Tuning a minibinder against a Pseudomonas putative quinol monooxygenase

The target is a putative quinol monooxygenase from Pseudomonas: MSTTELENTQVHIIATLKAIAGEESRLAEMLSVLVSASRAEPGCIHYVLHVDTEHSGTFVIYEAWSSQAALDEHTTTAHFLSFVSAAESLCSEPTHLQTLKLIR

The starting binder: SDEKLMRVLVRITKELPPSPDRLKALRNFAKKYREQGGPESFQEFFLEMLEELGDYVDVDALDEEELEELPEDVRKAVRKLRKKHRKARKAQ

The predicted pose of the binder on its target:
Amino acid sequence: MSTTELENTQVHIIATLKAIAGEESRLAEMLSVLVSASRAEPGCIHYVLHVDTEHSGTFVIYEAWSSQAALDEHTTTAHFLSFVSAAESLCSEPTHLQTLKLIR
Amino acid sequence: SDEKLMRVLVRITKELPPSPDRLKALRNFAKKYREQGGPESFQEFFLEMLEELGDYVDVDALDEEELEELPEDVRKAVRKLRKKHRKARKAQ
């Protein structure tokens, strides 16, 4: 596949997570574990955690996956499932996801 | 803490080579979780995952100090799996 075709198969995601008041440090700890494990996946191109500087307790993950199949594998991993389970008690709302396509 | 348990779960699932049976077990568990919702606590989630993936986790990756730091129910489940794995190895 050409470089352009590989970039067109990639899946890019912005995930936004909002901690329940008082749970910010716990959510950050769980996210750190998720990030480390997710970066080790063969299909993971990028997995980068940010904190929103204007909204305390809001975290943003930028993700890039080599394909939809790679993203699907990510959602069946032990580290993903365990994070989703733990997040139910740490987040004030469901995770917001934006699915993106790289265009340049 | 849930962070500690998540680190343990990641470690005991990390060291095993991929296999079709392990991937199938993970996919089945993920499907069950999505369809039924998860357990009420992370500790219960951990215990259910150990039961579903028991043959495919490396419970020997934990030393005794790490085992003693786990909640009692989790520690008992890990030790039960260790006994099961040792017994299976002897039968081979």

Every structure here, and every verdict on whether binding rises, falls or holds, is computed rather than measured.

Q: The binder's loop residues K14 and E40 make no steady contact with the target. In which direction does K14Q+E40D push predicted binding?

A: Upward, and this variant becomes the template, the design that further mutations build on. Q14 rests against the target's A37 and hydrogen-bonds to its backbone, binder L9 gains contact with target A78, and D40 stays clear. The new contacts may help, but neither mutation can take the credit alone.

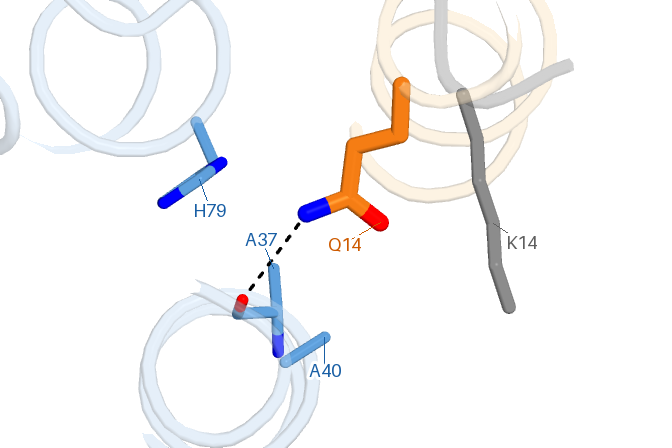
K14Q near target A37, A40 and H79, with the old side chain gray, the new one orange and target residues blue. Here and below, any dashes link polar atoms that lie close in one sampled model; the text counts only contacts that most of the models share.

Q: R7, in the binder's first helix, lies against target V33. Is R7E something I'd regret ordering?

A: Probably; predicted binding gets worse. E7 still touches V33, so the contacts don't explain the drop. Perhaps a negative charge is unwelcome here, one helical turn from the target's E29.

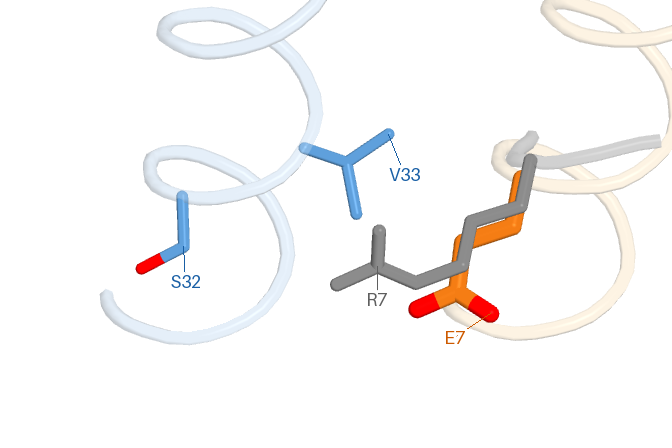
R7E with target S32 and V33.

Q: L9, also in the first helix, leans on target A78. Suppose we introduce L9D. What happens to predicted binding?

A: It decreases sharply, and the binder has no reliable modelled placement. Leucine probably fits a greasy spot where a short, charged aspartate would give up water and get little back.

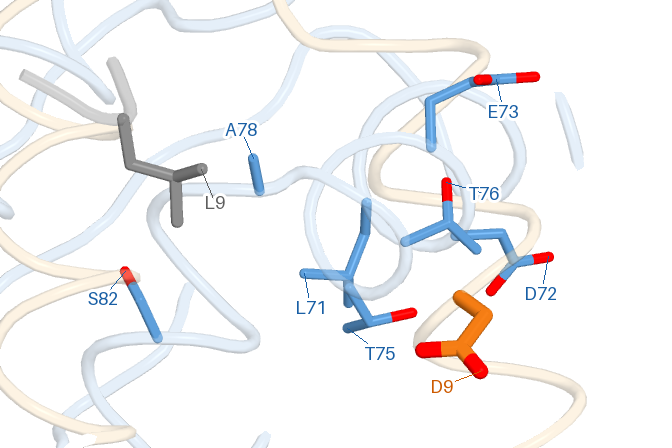
L9D, laid onto the template's pose, with target residues including T76, A78 and S82.

Q: Take the same leucine against target A78. With L9W, is the binder predicted to become less sticky?

A: Yes, far less, and again its position is uncertain. Tryptophan is hydrophobic but much bulkier, so the two variants together suggest that this site needs the right size as well as nonpolar character. L9 stays.

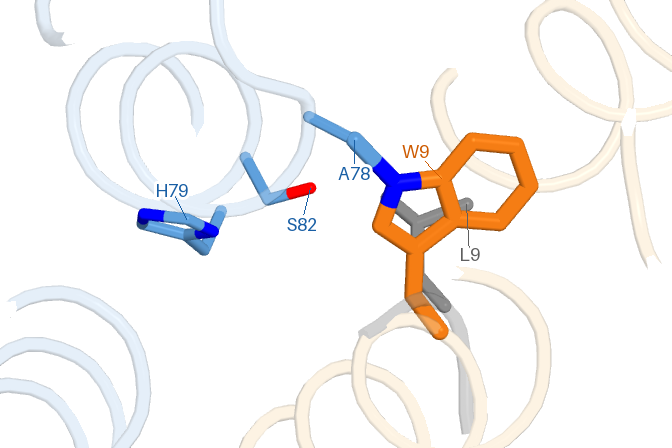
L9W with target A78, H79 and S82.

Q: G38, in the loop after the binder's second helix, has no lasting target contact. Should we expect G38F to bind better or worse than the template?

A: Better; predicted binding improves, and this is the new template. F38 lies across target V84, S85 and E88, and binder F42 gains target M30. Binder R27 loses its salt bridge to target E73, and binder Y33 leaves target S85. Covering fresh surface with a ring, where glycine had no side chain, likely outweighs those losses.

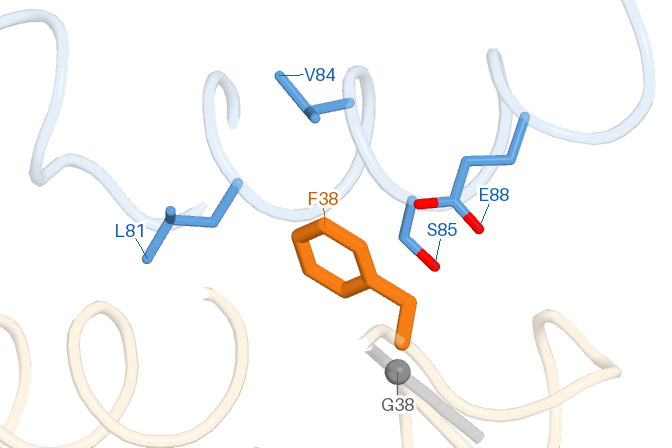
G38F with target L81, V84, S85 and E88.

Q: Binder Q14 touches and hydrogen-bonds to target A37, while F38 covers target V84, S85 and E88. Which way does Q14F+F38E move predicted binding?

A: Downward, so both mutations are dropped. F14 reaches target A40, E41 and H79 without the hydrogen bond, and E38 keeps only target E88, a like charge. The binder's R27 salt bridge and Y33 contact with target S85 return. Trading a ring for charge repulsion is a plausible cause, though F14 may share the blame.

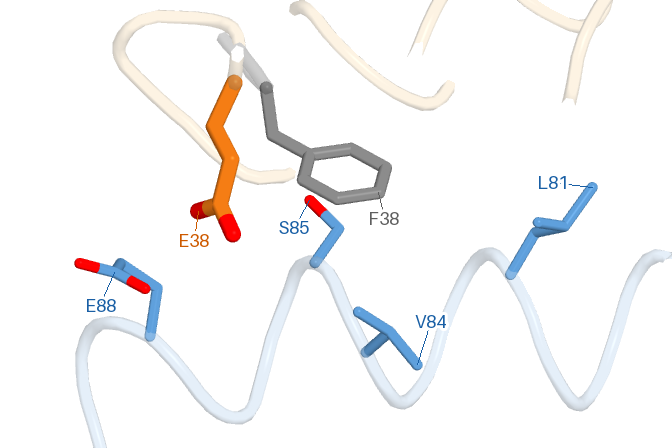
F38E with target L81, V84, S85 and E88.

Q: M6, in the binder's first helix, nestles among target M30, V33, L34, H79, S82 and F83. Would I regret ordering M6F?

A: No, it improves predicted binding and becomes the template. F6 gives up L34 and H79, keeps the rest and adds A86. A broad, rigid ring probably fills this largely hydrophobic pocket better than flexible methionine.

Other contacts shift too. Binder V10 moves from target A37 to V33, R27 regains target E73, and A30 touches target T76. Binder D2 leaves target M30, and Q14 loses its hydrogen bond.

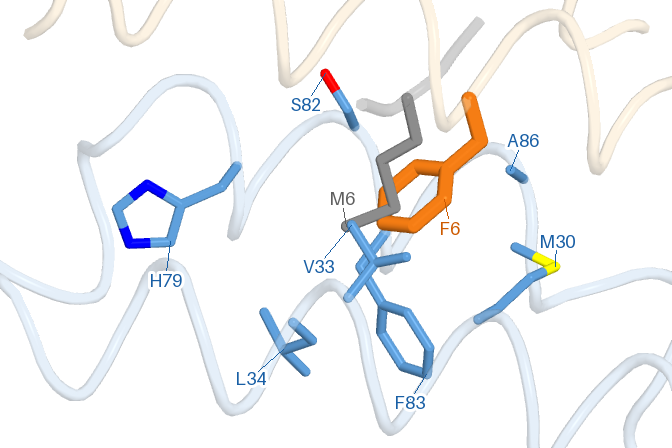
M6F with target M30, V33, L34, H79, S82, F83 and A86.

Q: F6 now occupies that pocket, and M49, in the binder's third helix, rests on target A78. If we introduce F6M+M49L, what happens to predicted binding?

A: It decreases, and the template stands. M6 recovers target L34 and H79 but loses S82 and A86, while L49 only grazes A78. Methionine has already trailed phenylalanine at position 6, so that reversal likely contributes; the cost of M49L alone is unknown.

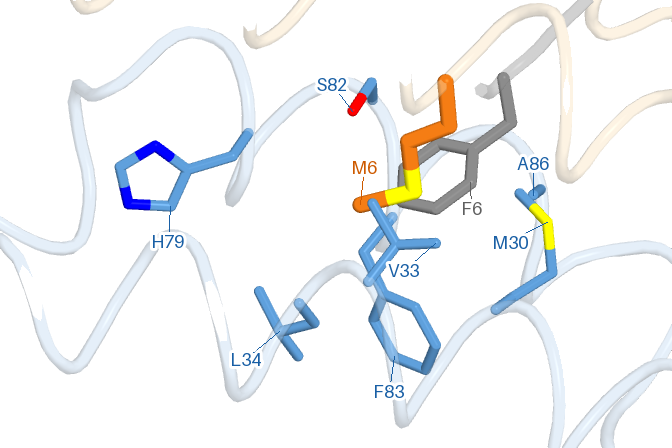
F6M with target M30, V33, L34, H79, S82, F83 and A86.

Q: By now the binder's Q14 only brushes target A37. With Q14K, does the modelled binder become less sticky?

A: No, it is predicted to be about equally sticky, and Q14 is kept. Lysine makes no steady contact. With the hydrogen bond already gone, there was apparently little left to lose.

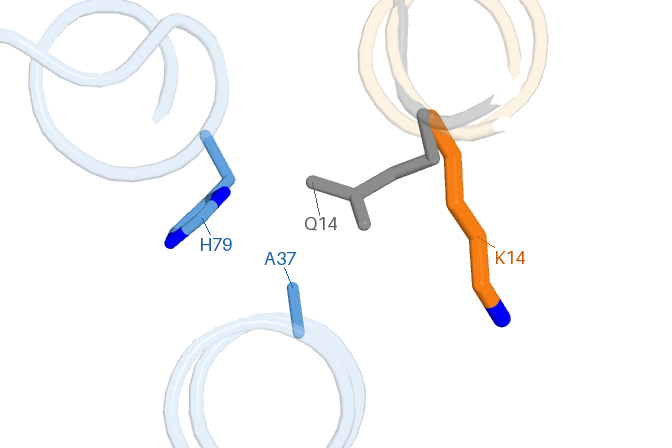
Q14K with target A37 and H79.

Q: R27, in the binder's second helix, forms a salt bridge with target E73, and F42, in the third, covers target S82, S85 and A86. Is R27V+F42Y expected to bind better or worse than the template?

A: Much worse in the prediction, which yields no trustworthy arrangement of the complex. Valine cannot form the salt bridge, and tyrosine's hydroxyl may crowd a close fit. G38F lost that bridge and still improved, which casts some suspicion on F42Y, but this pair cannot settle it. Neither is kept.

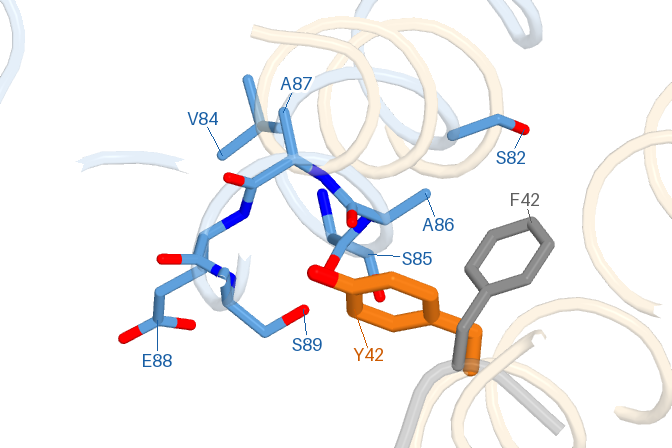
F42Y, laid onto the template's pose, with target residues including S82, S85, A86 and S89.

Q: Y33, in the binder's second helix, touched target V84, S85 and E88 at the start but has no steady partner in this template. In which direction does Y33L push predicted binding?

A: Upward, giving a new template. L33 settles against target L81, while binder A30 loses its contact there. With F38 now lying on the target close by, a compact hydrophobic side chain probably suits the remaining space better than tyrosine.

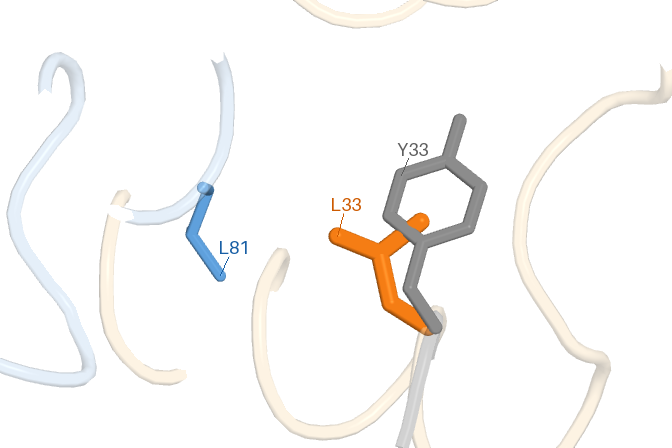
Y33L with target L81.

Q: L23, in the same helix, scarcely reaches target E73. Is L23F an order I'd regret?

A: Not really; predicted binding is essentially unchanged, and L23 stays. F23 lies against E73, but binder R27 loses its salt bridge to that residue. The gain and loss may cancel.

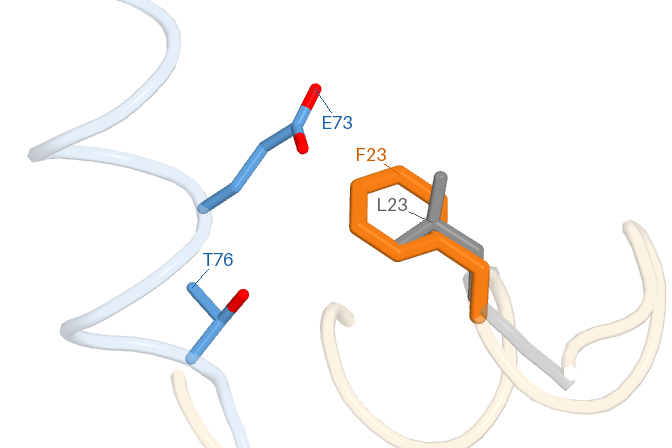
L23F with target E73 and T76.

Q: In the binder's third helix, F42 covers target S82, S85 and A86, and F45 covers target L81, S82 and S85. Say we introduce F42V+F45Y. What becomes of predicted binding?

A: It falls steeply, so both phenylalanines remain. V42 reaches only A86, and Y45 loses S85. Binder F6, L26 and F38 each lose a contact too, although L9 and R27 gain some. The two rings likely form a closely fitted surface that a smaller side chain or an added hydroxyl disturbs; their separate shares are unknown.

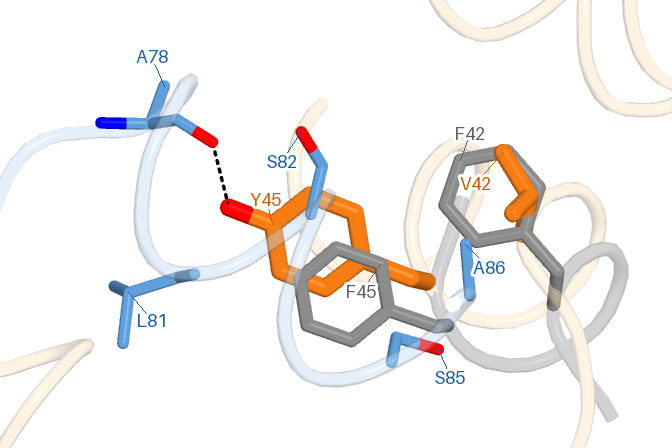
F42V+F45Y with target A78, L81, S82, S85 and A86.

Q: I12, in the binder's first helix, has no consistent contact with the target. Does I12M make the modelled binder less sticky?

A: No, predicted stickiness is about the same, and the template is unchanged. Methionine doesn't engage the target either, so this looks like a mild hydrophobic swap outside the interface.

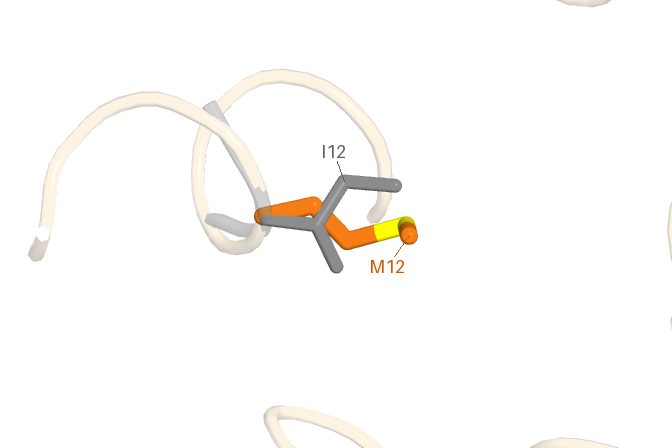
I12M, with no target residue close enough to draw.

Q: D63 sits in a binder loop with no steady target partner. Would D63S be predicted to bind better or worse than the template?

A: Neither; it comes out about level and is not adopted. Serine also stays clear of the target, so removing this charge probably goes unnoticed at the interface.

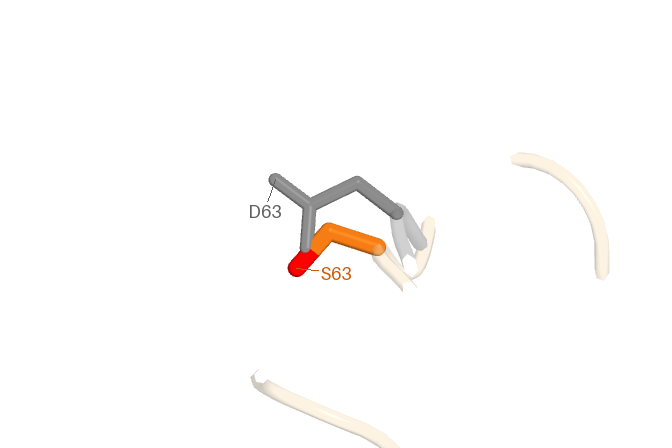
D63S, with no target residue near enough to show.

Q: E3, early in the binder's first helix, touches target R26, E29 and M30, forming a salt bridge with R26 but sitting near the like charge of E29. Which way does E3Y push predicted binding?

A: Nowhere much, so E3 stays. Y3 keeps E29 and M30 but loses R26, and binder R7 loses both its salt bridge to target E29 and its contact with V33. Relief from repulsion may offset the lost attractions.

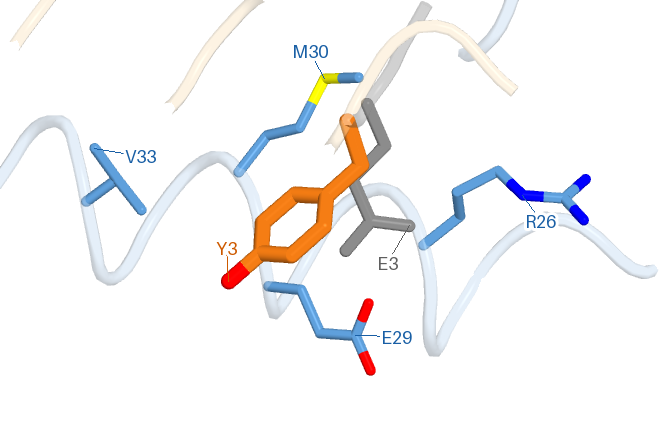
E3Y with target R26, E29, M30 and V33.

Q: N28, in the binder's second helix, makes no lasting target contact. Would I regret ordering N28D?

A: Not really; predicted binding holds about steady, and the template keeps N28. Aspartate has a similar shape and also finds no partner, so its charge likely matters little here.

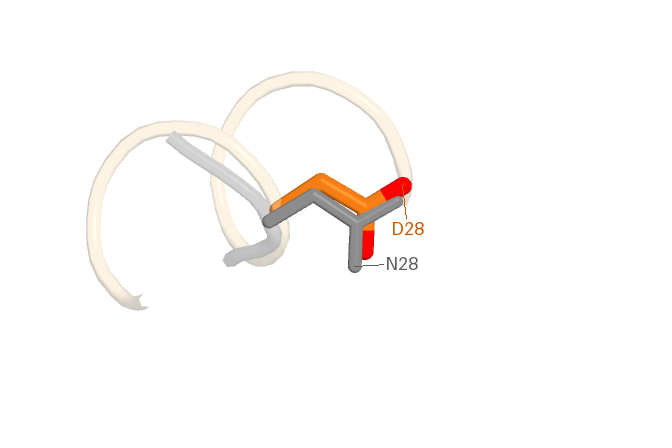
N28D, with no target residue within drawing range.

Q: Binder F6 sits among target M30, V33, S82, F83 and A86, and F45 lies on target L81, S82 and S85. What happens to predicted binding if we introduce F6L+F45Y?

A: It decreases, and the template stands. L6 loses A86. Y45 keeps its neighbours and hydrogen-bonds to target S82, including its backbone, while the binder's R7 salt bridge and M49 contact with target A78 disappear. Leucine may underfill the pocket, or the hydroxyl may cost more in lost water than its bonds repay. Both variants containing F45Y do worse, but neither tests it alone.

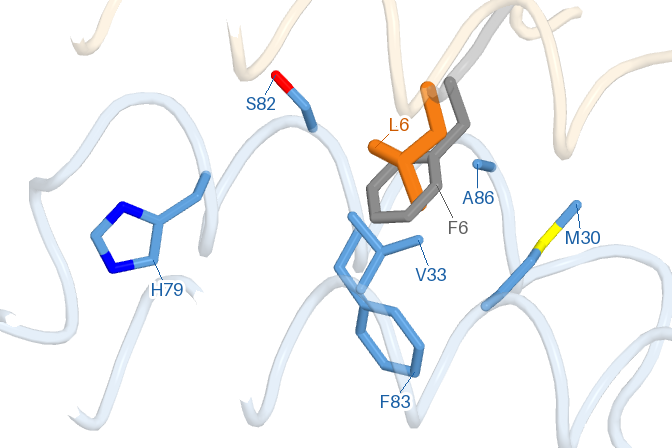
F6L with target M30, V33, H79, S82, F83 and A86.

The best design overall carries M6F+K14Q+Y33L+G38F+E40D. It has a confidently modelled interface and is predicted to bind far better than the starting binder.

Its sequence: SDEKLFRVLVRITQELPPSPDRLKALRNFAKKLREQGFPDSFQEFFLEMLEELGDYVDVDALDEEELEELPEDVRKAVRKLRKKHRKARKAQ

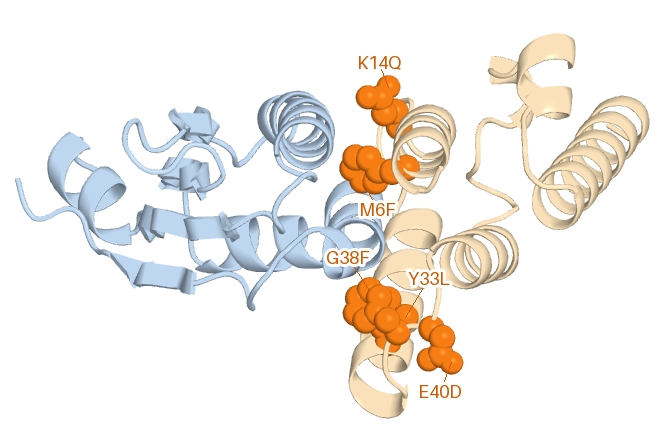
The final complex, with the target pale blue, the binder pale orange and the side chains that differ from the start as orange spheres.

So what does this target want? The predictions favor well-fitted hydrophobic side chains on two neighbouring surfaces. One is the pocket around target M30, V33, F83 and A86, best filled by phenylalanine at binder position 6. The other is the target helix from A78 to A86, covered by phenylalanines at binder positions 38, 42 and 45, leucine at 33 and methionine at 49. Support for F42, F45 and M49 comes only from paired mutations. Leucine is also favored at binder position 9, although it has no steady target contact in the final model.

At the rim, the predictions favor arginine over glutamate at binder position 7, beside target E29. The salt bridges from binder E3 to target R26 and from binder R27 to target E73 seem tradable for other contacts, and the single swaps tried at binder positions 12, 14, 23, 28 and 63 change little. The predictions argue against aspartate or tryptophan at binder position 9 and, less directly, against an acid facing target E88 or against shrinking the interface phenylalanines or giving them hydroxyls.